A tryptophan in a surface loop is the landmark of this site, with a pair of phenylalanines in another loop and a charged helix nearby. The target is the cyclic-phosphate processing receiver domain-containing protein of a Chlamydiota bacterium, and the binder is an antibody Fv.

Target sequence: MRVLFLDDSTERIERAYEHFDNDDLVVAVSAPSAINELSKGAFDLVMLDHDLGGETWVESDREDCGMEVVRWIVRNLPKIGRVVVHSWNTVAAPVMVEELMKAGYDARYEFFNG

Starting design: VH: QVQLQESGPGLVKPSETLSLTCTVSGGSIGIAYDLWGWIRQPPGKGLEWIGSIFASGVTNYNPSLKSRVTISVDTSKNQFSLKMNSMTAADTAVYYCARILTGAEQVELLEKQGDKNYWGQGTLVTVSS VL: QSALTQPPSVSGAPGQRVAISCTGSSANIGSRHSVHWYQQLPRTAPKLLIYGNDKRPSGVPDRFSGSQSGTSASLVITGLQPEDEADYFCQSLDDYEYAVVFGTGTKVTVL

Backbone model:
């Protein structure tokens, strides 16, 4: 699979490399970087965190958060097989999934280590 | 005020399945950002998280218990449940249902509602012949 | 990573200060996850005492305070009272296991 993994946590990124060791894994640590990768080509799986920039529980209207990537996806409708939101931000994550589903994506809120 | 109440058998035979239900009253289980869960405490020992569930049905399990645990939710009854297979004497504990905390913002929302109850009273489950 | 490390017990005389450490790793407290603290009186369910590292729910006296630094957290009780004799547990999240983690627990004894 070709996988985009958006997260800035060293521990979660390490886990992603272990999990996707036989896949084409692209890691992005910021919303602008993830958007740049999405604009270049299709992904079979896009995994999104919400809280970026080394902070937790960030406001969803910030330019460097997972919700900004969701807003870009909804506007531009890139080719994505499946979206998984994997954030511990339990307020933002359901909203991200709802917006993606309204746009026609197969989106889920999942803890990928389960 | 939200109240959580565990129900189920207090005695389980070795190798059998534990089945517990948590009934939530005084509020809705169906709020999308609420994380509900099961925690156990062997007599005289510490707390162990078993697993958690959202009203959507999304689950997360303690990796050491995952192979024998199932958590489910029934929003129409305002309940969530625990099944734990292959019980042994080492599983004897007080079992709590609880609202699981992930961050401060969750508590801030609950404090505005005057809601201070995060744990059920607990139910002792003994695994014995 | 199955538990956060706490001292098994601490003690103090009435009016004194006690501190309880909660030691984690880069996967949990060091990943900036909030630390919450629970007080468990004998034969009762745990009760939320401190949330978000350093915040008190309404009804919790200001003699209870929390802090976090690096991979560790601390609960401080000042003006220790007989009713503070209880077990205290910290709780956080672990990014590597995608799990909820509790501390090993600390028994506070009032002399």
């Amino acid at each position: 699979m070709r996988v985009l993994f958006l997260d800035d946590s060293t521990e979660r990124i390490e886990r992603a490399y272990e999990h996707f060791d036989n896949d084409d894994l692209v890691v992005a640590v910021s919303a602008p970087s993830a958007i740049n990768e999405l604009s270049k080509g299709a992904f079979d799986l896009v995994m999104l965190d919400h809280d970026l920039g080394g902070e937790t529980w960030v406001e969803s209207d910030r330019e460097d958060c997972g919700m900004e990537v969701v807003r870009w996806i909804v506007r531009n409708l890139p080719k994505i097989g499946r979206v998984v939101v994997h954030s511990w931000n339990t307020v933002a994550a359901p909203v991200m999934v709802e917006e993606l589903m309204k746009a026609g994506y197969d989106a889920r809120y999942e803890f990928f280590n389960g | 005020q939200v109240q959580l109440q565990e129900s189920g058998p207090g005695l389980v035979k070795p190798s059998e399945t534990l089945s517990l239900t948590c009934t939530v009253s005084g509020g809705s289980i169906g709020i999308a950002y609420d994380l509900w869960g099961w925690i156990r405490q062997p007599p005289g020992k510490g707390l162990e998280w078993i697993g958690s569930i959202f009203a959507s049905g999304v689950t997360n399990y303690n990796p050491s218990l995952k192979s024998r645990v199932t958590i489910s939710v029934d929003t129409s009854k305002n309940q969530f449940s625990l099944k734990m297979n292959s019980m042994t004497a080492a599983d004897t504990a007080v079992y709590y249902c609880a609202r699981i905390l992930t961050g401060a913002e969750q508590v801030e929302l609950l404090e505005k509602q005057g809601d201070k109850n995060y744990w059920g009273q607990g139910t002792l489950v003994t695994v014995s012949s | 990573q199955s538990a956060l490390t706490q001292p098994p017990s601490v003690s103090g005389a009435p009016g004194q200060r006690v501190a309880i450490s909660c030691t984690g790793s880069s996967a949990n407290i060091g990943s900036r996850h909030s630390v919450h603290w629970y007080q468990q009186l004998p034969r009762t369910a745990p009760k939320l005492l401190i949330y978000g590292n350093d915040k008190r729910p309404s009804g919790v006296p200001d003699r209870f305070s929390g802090s976090q630094s690096g991979t560790s957290a601390s609960l401080v009780i000042t003006g220790l009272q007989p009713e503070d004799e209880a077990d205290y547990f910290c709780q956080s999240l672990d990014d590597y296991e995608y799990a909820v983690v509790f501390g090993t627990g600390t028994k506070v004894t009032v002399l």

All structures here are modeled, so every effect on binding is a prediction, not a measurement. H: and L: mark the antibody's heavy and light chains, each numbered sequentially, and unprefixed residues belong to the target.

At the start, L:H33, L:L93 and H:T102 lie against that tryptophan, W88. Light-chain loops meet the helix at E11, R12, R15 and E18, while CDR-H2 covers T90, Y109 and F111. Each step is made from, and compared with, the best design so far.

Step 1 combines H:G103->R with L:Y96->F and is expected to hurt binding. H:G103 in CDR-H3 only grazes W57, while L:Y96 in CDR-L3 rests on R15 and hydrogen-bonds to E18. Phenylalanine lacks the hydroxyl for such a bond, but the variant cannot be placed reliably, so the cause is uncertain.

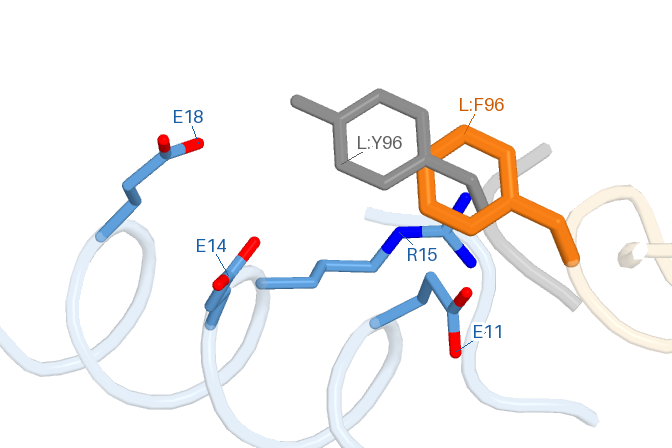
L:Y96->F near E11, E14, R15 and E18, with the old side chain gray, the new one orange and target residues blue. Dashes in these pictures mark polar contacts in a single prediction; the text counts only contacts that most of the models share.

Step 2, H:V107->L with L:Y96->F, gives a poorer predicted binder. H:V107 in CDR-H3 has no lasting target contact. The missing hydroxyl is again a suspect, though no dependable pose confirms it.

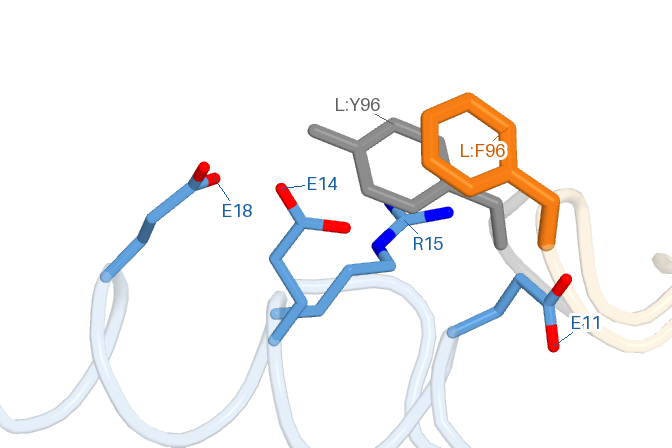
L:Y96->F with E11, E14, R15 and E18.

In step 3, H:N60->R and H:G103->S are predicted to diminish binding. H:N60 in CDR-H2 sits against F111, where a long, charged arginine may fit badly. The model leaves the variant's position unsettled.

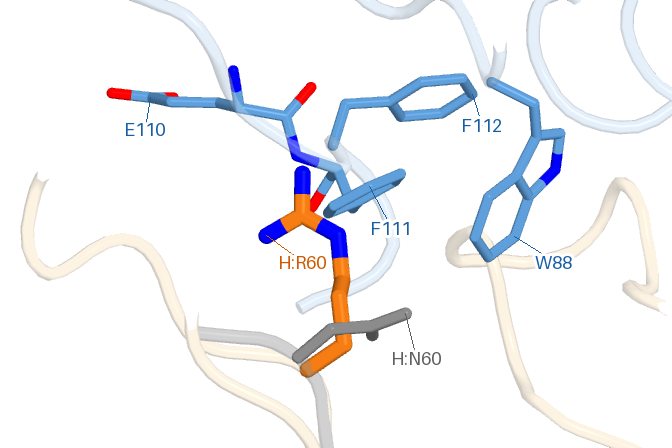
H:N60->R, overlaid on the earlier pose, near W88, E110, F111 and F112.

Step 4 makes L:L93->F and L:Y98->A, which are expected to reduce affinity. Both lie in CDR-L3: L:L93 touches W88, and L:Y98 spans R12, F111, F112 and N113. Alanine gives up that broad ring and phenylalanine may crowd W88, but neither idea can be checked without a trustworthy pose.

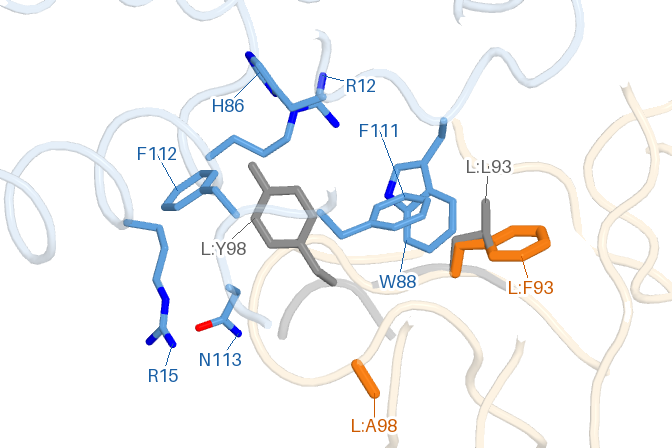
L:Y98->A and L:L93->F, overlaid on the earlier pose, near R12, W88, F111 and F112.

Step 5 brings H:A32->S, H:N60->S, H:E105->S and L:Y98->F, and the result is a poorer predicted binder. The serines shorten the side chains touching F111 (H:N60) and W57 (H:E105), and add polarity where H:A32 brushes P94. L:Y98 loses its hydroxyl. No clear binding mode emerges, and the starting design remains the best so far.

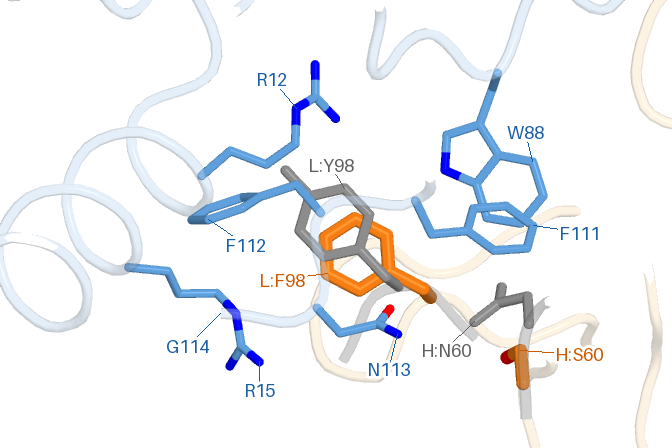
L:Y98->F and H:N60->S near R12, W88, F111 and F112.

Step 6 pairs H:F54->L with H:G103->R and is predicted to boost binding greatly. The leucine in CDR-H2 keeps T90 and Y109 but releases F111, which H:V58 now touches. The arginine lies against W57, which glycine hardly reached; its long, positively charged side chain suits an aromatic face.

Elsewhere, H:L35 gains T90 and L:Y98 hydrogen-bonds to the backbone of H86, while H:T102 leaves W88 and T90 and H:E105 leaves W57. The interface seems to resettle as a whole. Neither mutation earns the credit alone, and step 1 shows that the arginine is no guarantee. Both are carried forward.

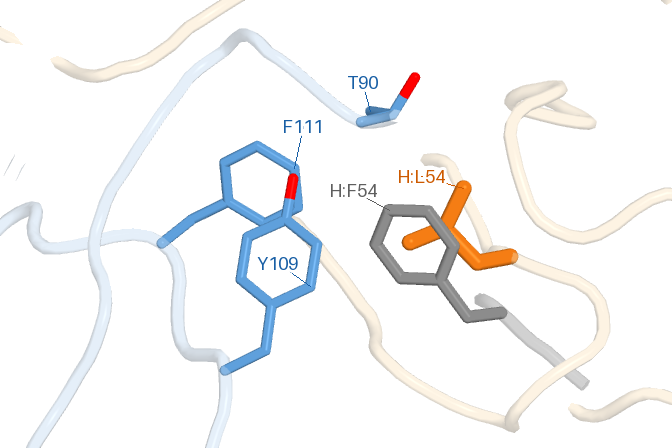
H:F54->L with T90, Y109 and F111.

Step 7 tries H:Y33->F, H:L54->K, H:T59->N and H:T102->I, and is expected to hurt badly. H:Y33 in CDR-H1 meets T90 and V91, whereas H:T59 and H:T102 only skim F111 and W57. Lysine puts a charge where leucine covers T90 and Y109, a plausible cost, though the complex is too uncertain to tell.

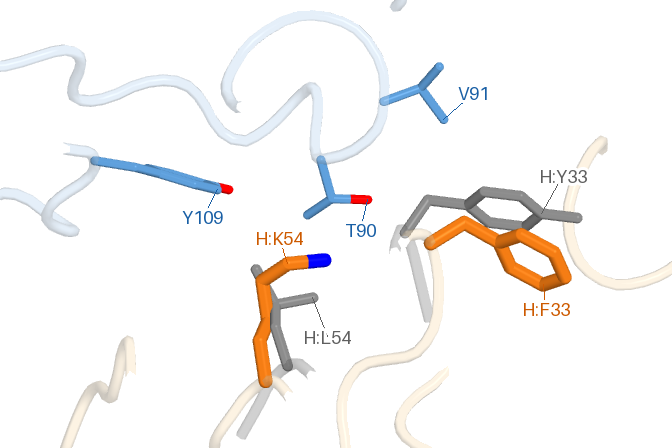
H:Y33->F and H:L54->K with T90, V91 and Y109.

With H:L35->F and L:Y96->F, step 8 is predicted to diminish binding. The larger CDR-H1 residue adds W88 to its contacts with T90 and F111. L:F96 keeps E11 and a backbone hydrogen bond to R15, but loses the E18 bond and its packing against E14 and R15.

Nearby, L:H33 gains T56 and L:D95 a backbone bond to R12, while L:R32 stops resting on G54 and L:Y98 loses its bond to the S87 backbone. The losses apparently outweigh the gains.

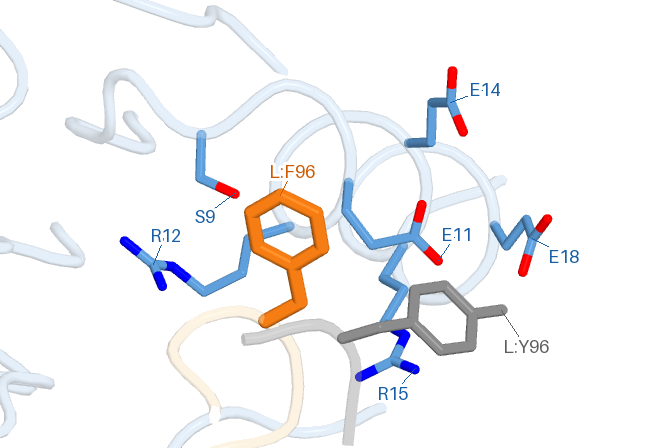
L:Y96->F among S9, E11, R12, E14, R15 and E18.

Step 9, H:L54->R with L:D95->E, yields a far poorer predicted binder. L:D95 forms a salt bridge with R12 and hydrogen-bonds to W88. Glutamate keeps the charge but may overshoot those partners, and H:54 again receives a positive charge. Both explanations are guesses, as the variant has no reliable placement.

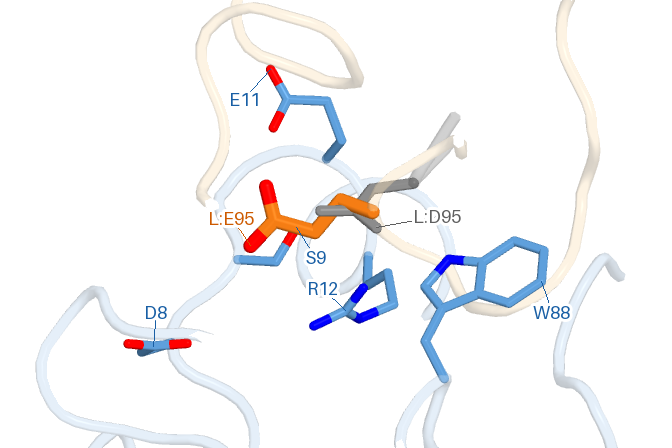
L:D95->E, overlaid on the earlier pose, near D8, S9, E11, R12 and W88.

In step 10, H:N60->D and L:Y98->K are expected to reduce affinity sharply. L:Y98 now nestles among R12, H86, S87, W88, F111 and F112, hydrogen-bonding to the backbone of H86 and S87. Lysine cannot mimic its ring and may be repelled by R12, while aspartate brings charge to F111. The model settles on no convincing pose.

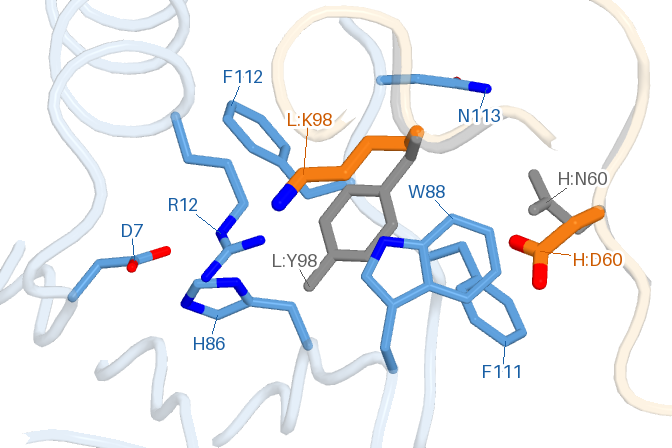
L:Y98->K and H:N60->D, overlaid on the earlier pose, near R12, H86, W88 and F111.

Step 11 introduces L:L93->F and L:A99->W, predicted to diminish binding greatly. L:L93 already leans on W88, and L:A99 just reaches it. Two large rings may overfill this space, although their placement is unresolved.

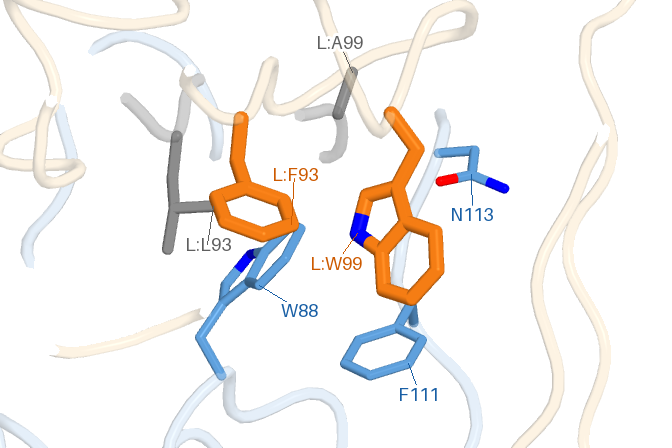
L:A99->W and L:L93->F with W88, F111 and N113.

Step 12, H:N60->E plus L:Y98->G, is a much poorer predicted binder. Glycine removes the side chain reaching H86, S87 and W88, and glutamate puts charge beside F111. With the pose in doubt, the two effects cannot be separated.

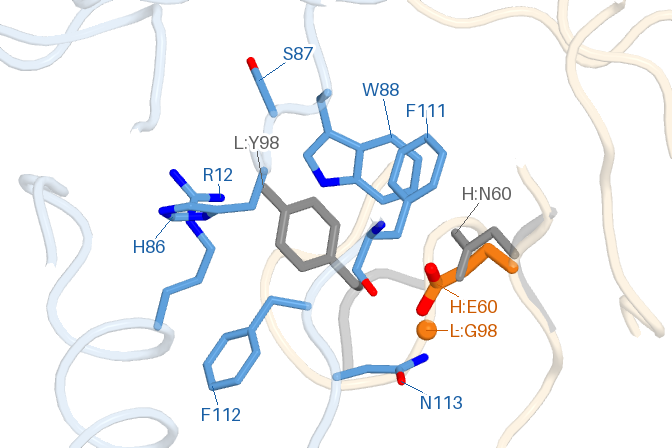
L:Y98->G and H:N60->E, overlaid on the earlier pose, near H86, S87, W88 and F111.

Step 13 combines H:Y33->R, H:L54->F, L:Y96->E and L:E97->Q, and is expected to hurt considerably. Arginine replaces a ring beside nonpolar V91, H:54 reverts to its bulkier form, and the new glutamate may be repelled by E11, E14 and E18. L:E97 bonds to N113 through its backbone, which glutamine could also do. No credible pose singles out a cause.

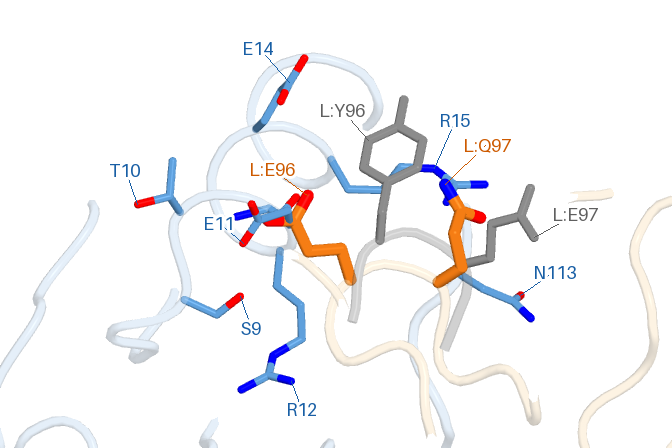
L:Y96->E and L:E97->Q, overlaid on the earlier pose, near E11, E14, R15 and N113.

Step 14 makes H:A32->L, H:Y33->G, H:K116->F and L:Y96->F, and is expected to enhance affinity. Where alanine only brushed T90, H:L32 reaches V91 and P94, a good nonpolar match. H:G33 gives up the tyrosine's packing but keeps the backbone hydrogen bond to T90, and H:L35 also loses touch with T90. H:116 in CDR-H3 has no lasting target contact before or after.

L:F96 holds E11 and R15 without E14 or the E18 bond. That bond is therefore dispensable here, and L:Y96->F may not explain the earlier setbacks. The new leucine is a plausible source of the gain, but it is never tested alone. All four mutations are kept.

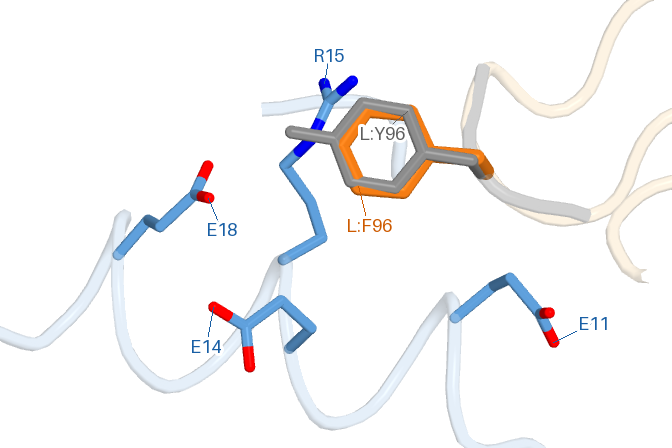
L:Y96->F beside E11, E14, R15 and E18.

The design from step 14 is the best overall and a far better predicted binder than the start, with moderate confidence in its modeled interface.

Final design: VH: QVQLQESGPGLVKPSETLSLTCTVSGGSIGILGDLWGWIRQPPGKGLEWIGSILASGVTNYNPSLKSRVTISVDTSKNQFSLKMNSMTAADTAVYYCARILTRAEQVELLEKQGDFNYWGQGTLVTVSS VL: QSALTQPPSVSGAPGQRVAISCTGSSANIGSRHSVHWYQQLPRTAPKLLIYGNDKRPSGVPDRFSGSQSGTSASLVITGLQPEDEADYFCQSLDDFEYAVVFGTGTKVTVL

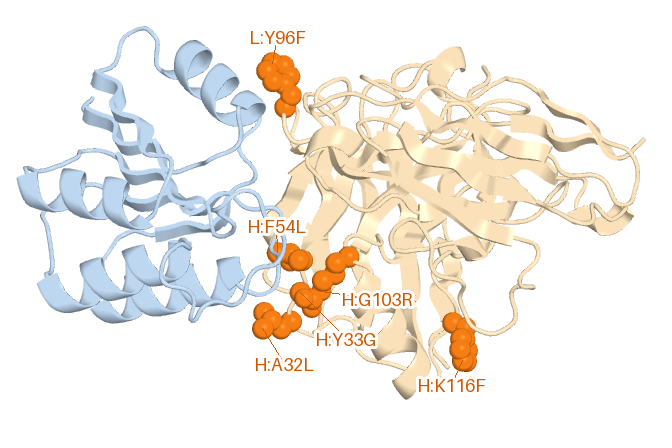
The final complex, with the target pale blue, the binder pale orange and side chains that differ from the start as orange spheres.

The predictions favor an interface anchored by CDR-L3: tyrosine at L:98 to fill the space between R12, W88 and F111 and bond to H86 and S87, a short acid at L:95 for R12 and W88, leucine at L:93 against W88, and an aromatic ring at L:96 along E11 and R15. L:S26 and L:R32 add hydrogen bonds to E11 and the G54 backbone.

On the heavy chain, they favor medium-sized nonpolar residues at H:32 for V91 and P94, and at H:54 and H:58 for T90, Y109 and F111. H:33 can bond to T90 through its backbone alone, neutral asparagine at H:60 suits F111, and arginine at H:103 covers W57.

They disfavor charge at H:54 or H:60, extra bulk around W88, a longer acid at L:95 and any tested replacement of L:Y98. Because every mutation is tried alongside others, these preferences describe combinations more securely than single residues.